The target is an XRE family transcriptional regulator from Campylobacterota.

Target sequence, possibly one domain of the protein: MKSLSLVKDEDINNFYKLVSQNVKRIRNEKNKPQLDLVLEMGLKSTAFYSRCENFKDNHHFNMEHIFKIAIILNVDIKDFFQGIEIKDNSKELS

Starting nanobody binder, numbered sequentially rather than by an antibody scheme: DVQLVESGGGLVQPGGSLRLSCVASGFNIKDYRIGWVRQAPGKGLEWVSEIVGDYLVIYADSVKGRFAISRDNAKNTLYLQMNRLKPEDTAVYYCARGELLGGRIEYAGQGTQVTVSS

Modelled complex:
Amino acid sequence: MKSLSLVKDEDINNFYKLVSQNVKRIRNEKNKPQLDLVLEMGLKSTAFYSRCENFKDNHHFNMEHIFKIAIILNVDIKDFFQGIEIKDNSKELS
Amino acid sequence: DVQLVESGGGLVQPGGSLRLSCVASGFNIKDYRIGWVRQAPGKGLEWVSEIVGDYLVIYADSVKGRFAISRDNAKNTLYLQMNRLKPEDTAVYYCARGELLGGRIEYAGQGTQVTVSS
């Protein structure tokens, strides 16, 4: 075996959750209610959006959602990934 | 009992560096989201940085590129290396366990004062 699965479902979920937290922060900074976003995105359910934004029951935004949200909020797509970095293990002391 | 004990604060000149430490007890830091928040004089808490799982760290825009968060799991200790310090970084810095980006703090330490002035 030449490769190991170093990335677990938990690691993937951590990433999705951070992105959702950035979406929520930016939406609140823009004073945009969830309902307004849901209507402009063409979604039928505020419950679905809220689950994605809060990462409830492993609901997360897909790339189509992220693109629409960026357009509606008039922000750069990369703002939803702002501050998120892969750890640089060469700087850890362990 | 969960405890977090910060150290390493002090007075430095602008452009200087400090390294904060936070010794955790009552839990293993590798198993929880943990990071730093700060409170400047007369202001509310500001999230600074957080380690999330095995692969991810996240920084506030105001410190990106100047601060580096790390941990030593064997010593159960969290670190914050602060470089190119500015007067705006003056605050009490708290080590905290929780989802800090989301505004949820489960536990925090007593804080350590960082003062940046000429």
């Amino acid at each position: 075996m030449k490769s190991l699965s170093l990335v677990k479902d938990e690691d993937i979920n951590n990433f999705y959750k951070l992105v959702s937290q950035n979406v929520k922060r930016i939406r609140n900074e823009k004073n945009k209610p969830q309902l307004d976003l849901v209507l402009e995105m063409g979604l039928k359910s505020t419950a679905f959006y809220s689950r994605c934004e809060n990462f409830k029951d492993n609901h997360h935004f897909n790339m189509e959602h992220i693109f629409k949200i960026a357009i509606i909020l008039n922000v750069d797509i990369k703002d939803f990934f702002q501050g998120i970095e892969i750890k640089d293990n060469s700087k850890e002391l362990s | 009992d969960v405890q977090l004990v910060e150290s390493g604060g002090g007075l430095v000149q602008p452009g200087g560096s400090l390294r904060l430490s936070c010794v955790a007890s009552g839990f293993n830091i590798k198993d929880y989201r943990i990071g730093w928040v700060r409170q400047a004089p007369g202001k509310g808490l500001e999230w600074v940085s957080e380690i999330v799982g095995d692969y991810l760290v996240i920084y506030a825009d105001s410190v990106k590129g100047r601060f580096a968060i790390s941990r030593d799991n064997a010593k159960n200790t969290l670190y914050l290396q602060m470089n190119r310090l500015k007067p705006e970084d003056t605050a009490v810095y708290y080590c905290a366990r929780g989802e800090l980006l989301g505004g949820r703090i489960e536990y925090a330490g007593q804080g350590t004062q960082v003062t940046v002035s000429s």

All structures and binding effects here are computed rather than measured, and may be mistaken.

The first mutant combines Y55S and I58V. Binder Tyr55 rests on target Val7 and Asp11 and hydrogen-bonds to the backbones of Leu6 and Lys87, while binder Ile58 touches target Leu18, Gly83 and Ile84. Basically, the pair pushes predicted binding sharply downward from the starting design, which remains our reference. No reliable complex emerges. Both side chains shrink, so lost packing is a plausible cause.

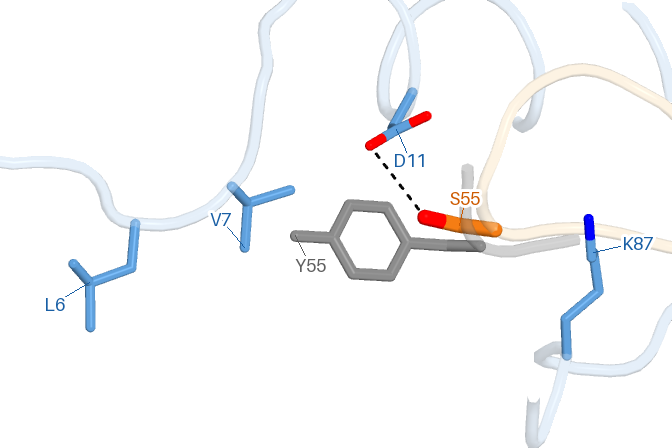
Y55S near target Leu6, Val7, Asp11 and Lys87, with the old side chain gray, the new one orange and target residues blue. In every panel, a dashed line is a polar contact in that particular model; the description keeps to bonds found in a majority of the models.

Next come R33S and L101I. Binder Arg33 hydrogen-bonds to target Gln21 and sits near the similarly charged Lys17, and binder Leu101 leans on the same Gln21. The predicted effect on binding is negative. The binder's placement becomes uncertain, perhaps because both contacts with that glutamine are disturbed at once.

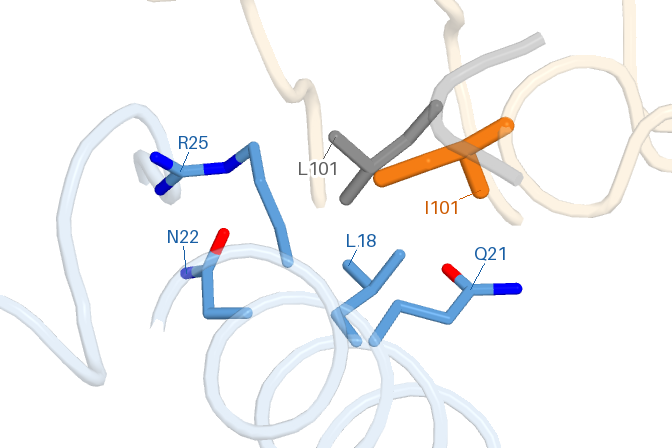
L101I beside target Leu18, Gln21, Asn22 and Arg25.

Now take R33I, D54Y, L56W and I58Y. Besides binder Arg33 and Ile58, this replaces Asp54, which forms a salt bridge with target Lys8, and binder Leu56, which nestles against target Asn14, Phe15 and Leu18. Our model suggests that the set greatly hinders recognition of the target. It finds no dependable arrangement, and three new aromatic rings may be more than the surface can accommodate.

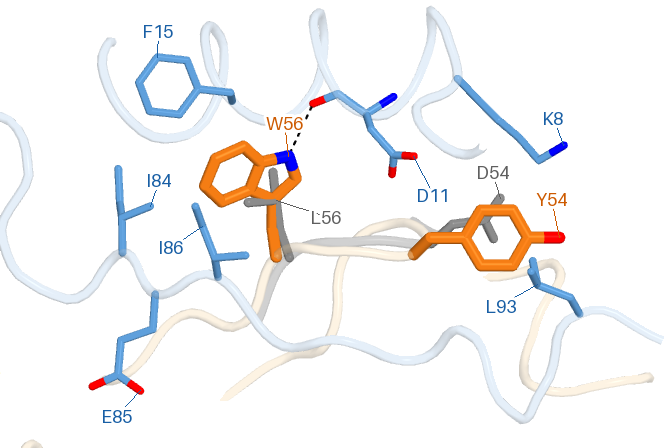
L56W and D54Y among target Lys8, Asp11, Phe15, Ile84, Glu85, Ile86 and Leu93.

Another mutant carries V52A, L56M, Y59L and L101I. Binder Val52, like Leu56, touches target Asn14 and Leu18. Binder Tyr59 lies on target Glu85, and binder Leu101 on target Gln21. Basically, these mutations drive computed binding far downward. There is no trustworthy structure to inspect, but reshaping four packing residues together could spoil the fit.

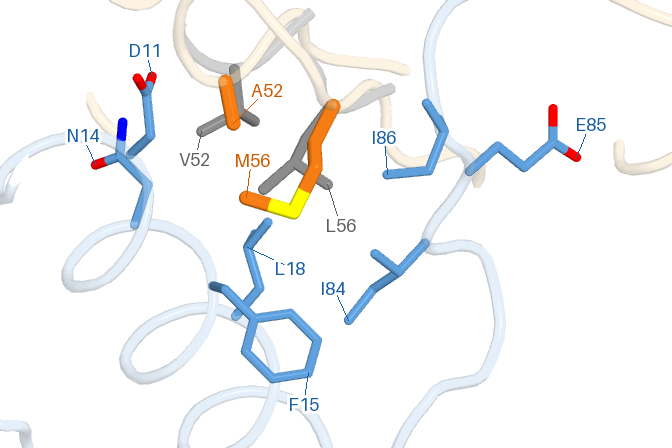
L56M and V52A with target Asp11, Asn14, Phe15, Leu18 and Ile84 to Ile86.

Consider G53D with Y55F. Binder Gly53 and Tyr55 both make backbone hydrogen bonds to target Lys87. The modelled effect on binding is strongly negative, and the new contacts cannot be assigned. Phenylalanine removes only a hydroxyl, whereas aspartate adds bulk and charge where there was no side chain. That makes G53D the likelier cause, though it is not tested alone.

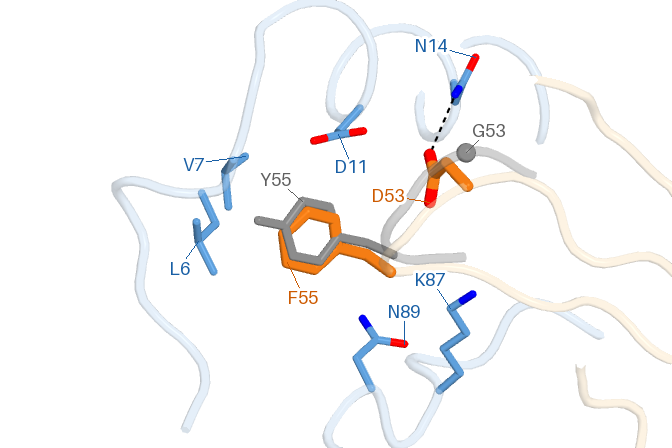
Y55F and G53D near target Leu6, Val7, Asp11, Asn14, Lys87 and Asn89.

R33L and L56W replace the binder arginine that bonds to target Gln21 and the binder leucine lying against target Asn14, Phe15 and Leu18. Our model suggests that the pair severely hinders recognition, leaving no convincing complex. Both mutants containing L56W have fared badly, which hints that tryptophan is too large for this spot.

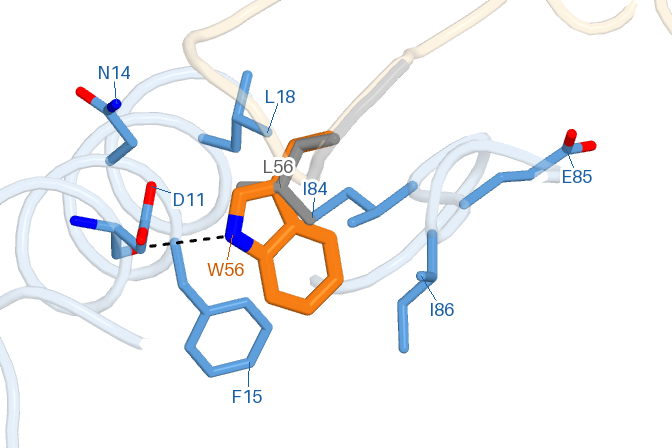
L56W with target Asp11, Asn14, Phe15, Leu18 and Ile84 to Ile86.

The following mutant has D54T, L56R, Y59F and E99D. Binder Asp54 and Glu99 pair with target Lys8 and Lys17 respectively, while binder Leu56 and Tyr59 supply packing. Basically, the combination sends expected binding steeply downward. The docking is unresolved, but arginine would put a charge beside nonpolar target Phe15 and Leu18, and both salt bridges may suffer.

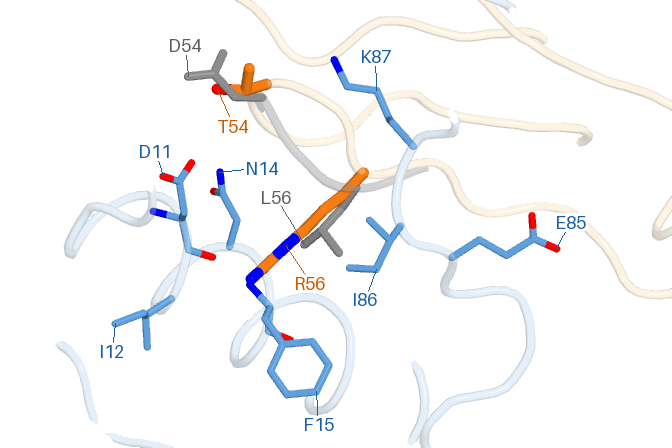
L56R and D54T, overlaid on the reference pose, near target Asp11, Asn14, Phe15, Glu85 and Lys87.

V52L is a single mutation of the binder valine that touches target Asn14 and Leu18. Its predicted effect on binding is strongly negative, with no settled position for the binder. Leucine is also hydrophobic, so shape is the probable issue: it reaches farther than valine, and the space against the target helix may be tight.

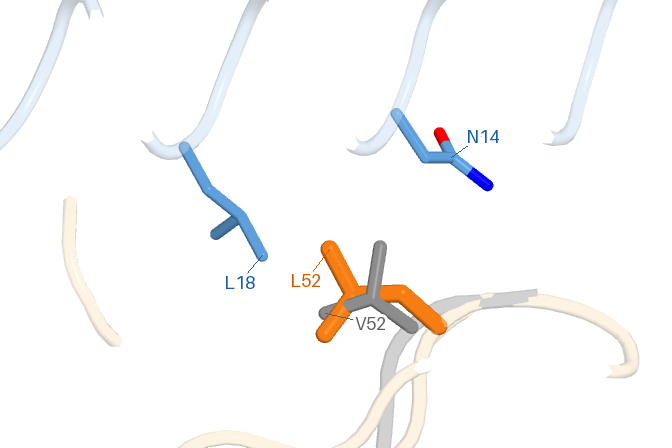
V52L facing target Asn14 and Leu18.

Y55L also comes alone, replacing the binder tyrosine that covers target Val7 and Asp11 and bonds to the Leu6 backbone. Our model suggests that Y55L enhances recognition of the target, and this mutant becomes the reference. Binder Leu55 gives up the bond to target Leu6, keeps the other contacts and adds target Lys2. Binder Leu56 also reaches target Ile86. Nonpolar packing appears to matter more here than the hydroxyl does.

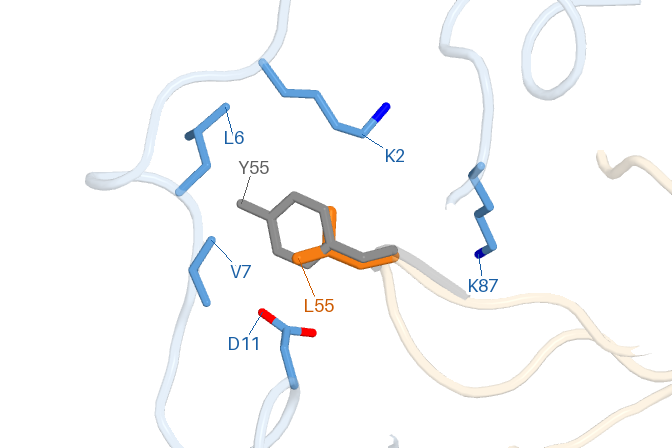
Y55L among target Lys2, Leu6, Val7, Asp11 and Lys87.

On this background come V57D, I58V, Y59T and E99T. Binder residues 57 to 59 run alongside target Gly83 to Glu85, joined by backbone hydrogen bonds, and binder Glu99 engages target Lys17 and Gln21. Basically, the set pushes predicted binding far downward. No clear binding mode remains. Aspartate is a poor strand former and could repel target Glu85, while threonine at binder position 99 cannot make a salt bridge.

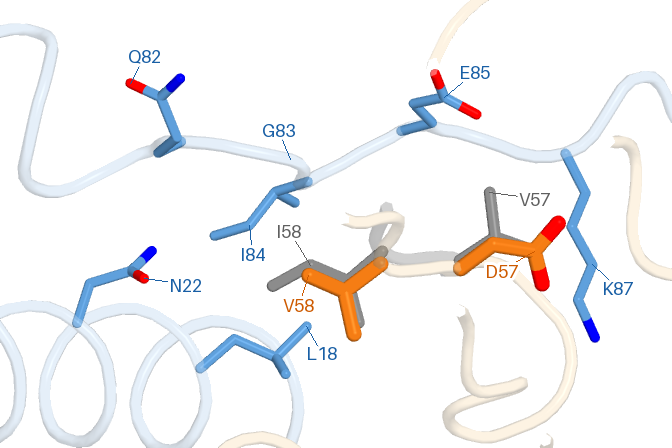
I58V and V57D near target Leu18, Asn22, Gln82 to Glu85 and Lys87.

Now examine I51L, G53R, D54E and I58L. Binder Ile51 and Gly53 contact target Lys87, binder Asp54 lies near target Asp11, and binder Ile58 meets target Leu18, Gly83 and Ile84. The computed effect on binding is heavily negative. The geometry is uncertain, though arginine in place of glycine could crowd the loop and repel target Lys87.

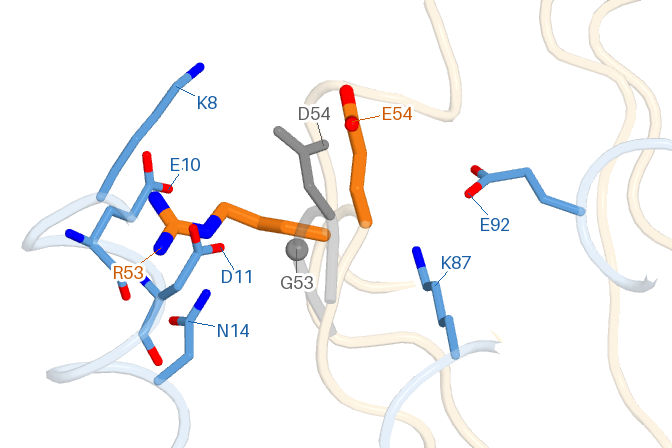
G53R and D54E, overlaid on the reference pose, with target Lys8, Glu10, Asp11, Asn14, Lys87 and Glu92.

R33E, V52N, G53A and L56I arrive together. Binder Arg33 and Gly53 bond to target Gln21 and Lys87 respectively, and binder Val52 and Leu56 share target Asn14 and Leu18. Our model suggests that these changes greatly hinder recognition, and it cannot place the binder securely. A polar asparagine against target Leu18 may be costly, but any of the four could contribute.

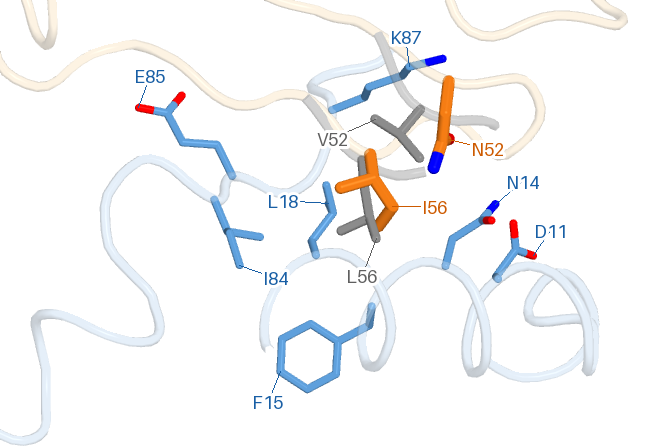
L56I and V52N, overlaid on the reference pose, near target Asp11, Asn14, Phe15, Leu18 and Ile84.

Next are L55F, I58V, Y59W and L101M. Binder Leu55 touches target Lys2, Val7 and Asp11, binder Ile58 and Tyr59 line target Gly83 to Glu85, and binder Leu101 meets target Gln21. Basically, the four push modelled binding upward, and all enter the reference. Binder Phe55 adds packing with target Leu6, binder Trp59 gains a hydrogen bond to target Glu85, and binder Met101 extends to target Asn22. These gains seem to outweigh the packing that binder Leu56, Val57 and Val58 lose along the target strand, although no one mutation can take the credit. Notice that Phe55 and Val58 each appeared in an earlier, poorly ranked mutant, so suspicion there falls on their partners, G53D and Y55S.

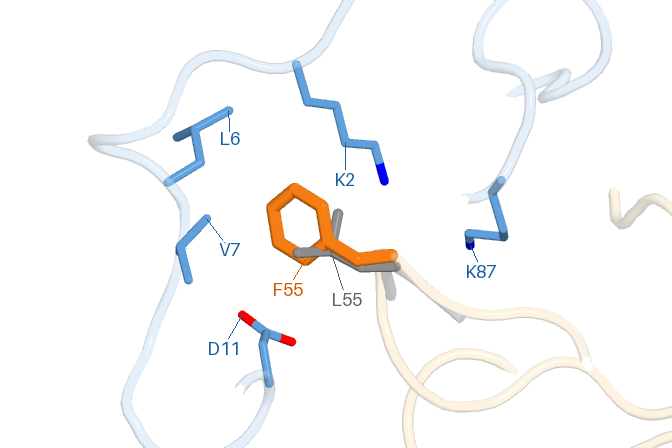
L55F among target Lys2, Leu6, Val7, Asp11 and Lys87.

I105V shortens a binder isoleucine that has no lasting contact with the target. The expected effect on binding is about neutral, and the reference keeps Ile105. Valine makes no stable contact either, which presumably explains the indifference.

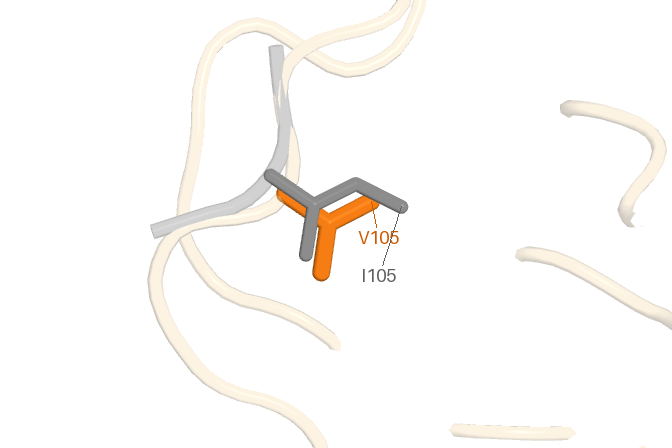
I105V, with no target residue close enough to draw.

Then come I51P, F55M, L56Y and G102R. Binder Ile51 touches target Lys87, binder Phe55 and Leu56 cover the target's N-terminal region, and binder Gly102 only grazes target Gln21. Our model suggests that the set severely hinders recognition. Without a credible complex we can only guess why: proline may distort the binder's strand, and tyrosine may overfill the space at position 56.

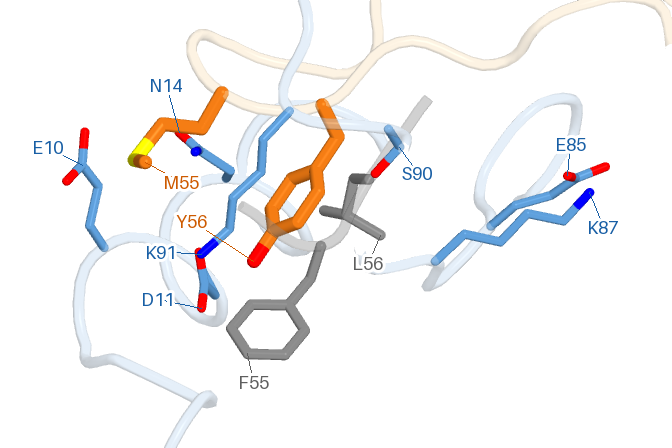
L56Y and F55M with target Glu10, Asp11, Asn14, Glu85, Lys87, Ser90 and Lys91.

N28T changes a binder asparagine with no regular partner on the target. Basically, it moves predicted binding almost nowhere, and it is not carried forward. The threonine finds no partner either, and a contact between binder Asp72 and target Leu93 disappears at little apparent cost.

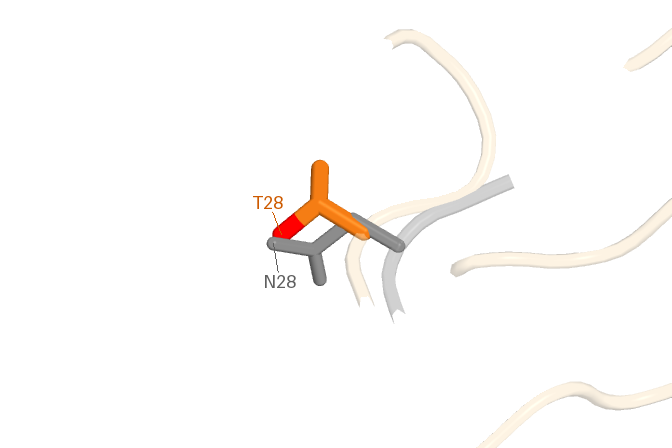
N28T, with no target residue within drawing range.

Take D54S with V58E. In the reference, binder Asp54 makes backbone hydrogen bonds with target Lys2 and Lys87 and sits near Asp11, while binder Val58 touches target Leu18 and Gly83. The predicted effect on binding is strongly negative, and the interface is no longer well defined. Burying glutamate against target Leu18 is a likely penalty, though D54S may share the blame.

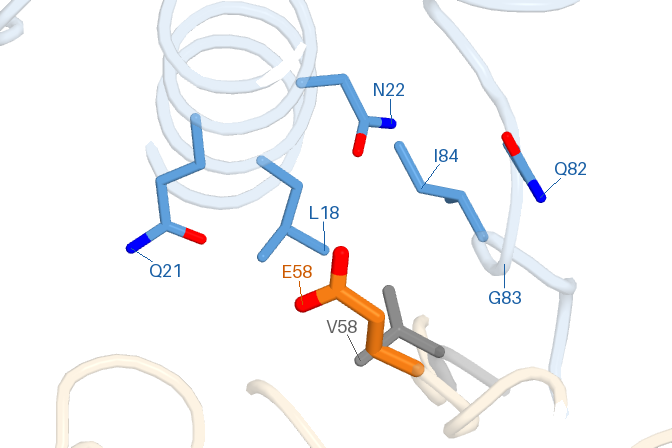
V58E near target Leu18, Gln21, Asn22 and Gln82 to Ile84.

Now consider K30S and R33W. Binder Lys30 makes no persistent target contact, whereas Arg33 bonds to target Gln21 and holds its positive charge near target Lys17. Our model suggests that the pair enhances recognition, and both join the reference. Binder Trp33 hydrogen-bonds to target Asn14 and lies across Asn14, Lys17 and Leu18, and binder Glu99 gains packing against that lysine. Elsewhere, binder Ile51 and Lys64 lose some packing, and binder Arg71 loses a salt bridge to target Glu92. Since binder Ser30 stays unengaged, the likely benefit is trading charge repulsion for a broad aromatic surface, but no mutant isolates R33W.

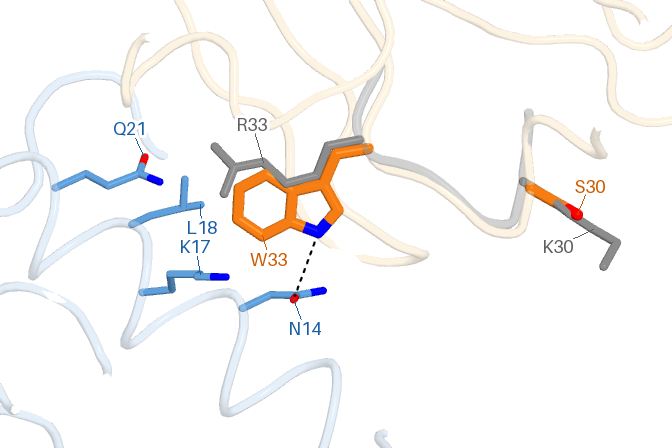
R33W and K30S with target Asn14, Lys17, Leu18 and Gln21.

W59Y and M101R replace binder Trp59, which packs against and hydrogen-bonds to target Glu85, and binder Met101, now lying on target Leu18 and Gln21. Basically, the pair pushes computed binding downward, so the reference stands. Binder Tyr59 keeps the packing and the backbone bond to target Gly83 but loses the bond to Glu85. Binder Arg101 bonds to target Gln21 and Asn22 and to the backbones of Leu18 and Gln82. New hydrogen bonds need not help: these may not repay the lost packing and the cost of stripping water from arginine.

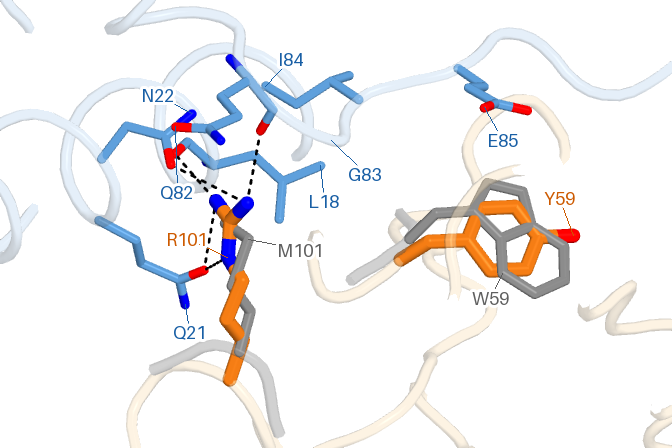
M101R and W59Y near target Leu18, Gln21, Asn22 and Gln82 to Glu85.

The best design overall carries K30S, R33W, Y55F, I58V, Y59W and L101M relative to the start. Its predicted binding is far better than the starting design's, with moderate confidence in the modelled interface.

Final sequence: DVQLVESGGGLVQPGGSLRLSCVASGFNISDYWIGWVRQAPGKGLEWVSEIVGDFLVVWADSVKGRFAISRDNAKNTLYLQMNRLKPEDTAVYYCARGELMGGRIEYAGQGTQVTVSS

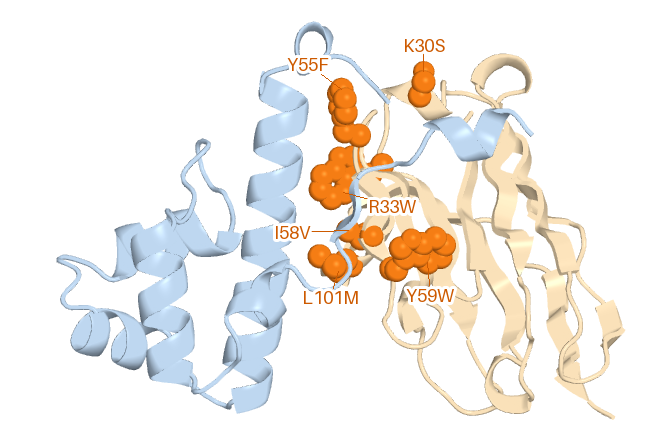
The whole final complex, with the target pale blue, the binder pale orange and side chains that differ from the start as orange spheres.

The predictions favor a binder that combines backbone pairing with closely fitted, mostly nonpolar side chains. Binder positions 55, 57 and 59 make backbone bonds to target Lys87, Glu85 and Gly83 respectively, while binder Trp33, Val52, Leu56, Val58 and Met101 surround target Leu18. Binder position 55 suits leucine or phenylalanine against the target's N-terminus. Tryptophan offers both packing and a hydrogen bond at binder positions 33 and 59, though support for these, as for Val58 and Met101, comes from combined mutations. Every reference also retains binder Gly53, Asp54 and Glu99, the last paired with target Lys17.

The predictions argue most directly against lengthening binder Val52 to leucine. Less directly, they disfavor adding a side chain at binder position 53, putting serine at 55, replacing Leu56, or introducing charge at 57, 58 or 101.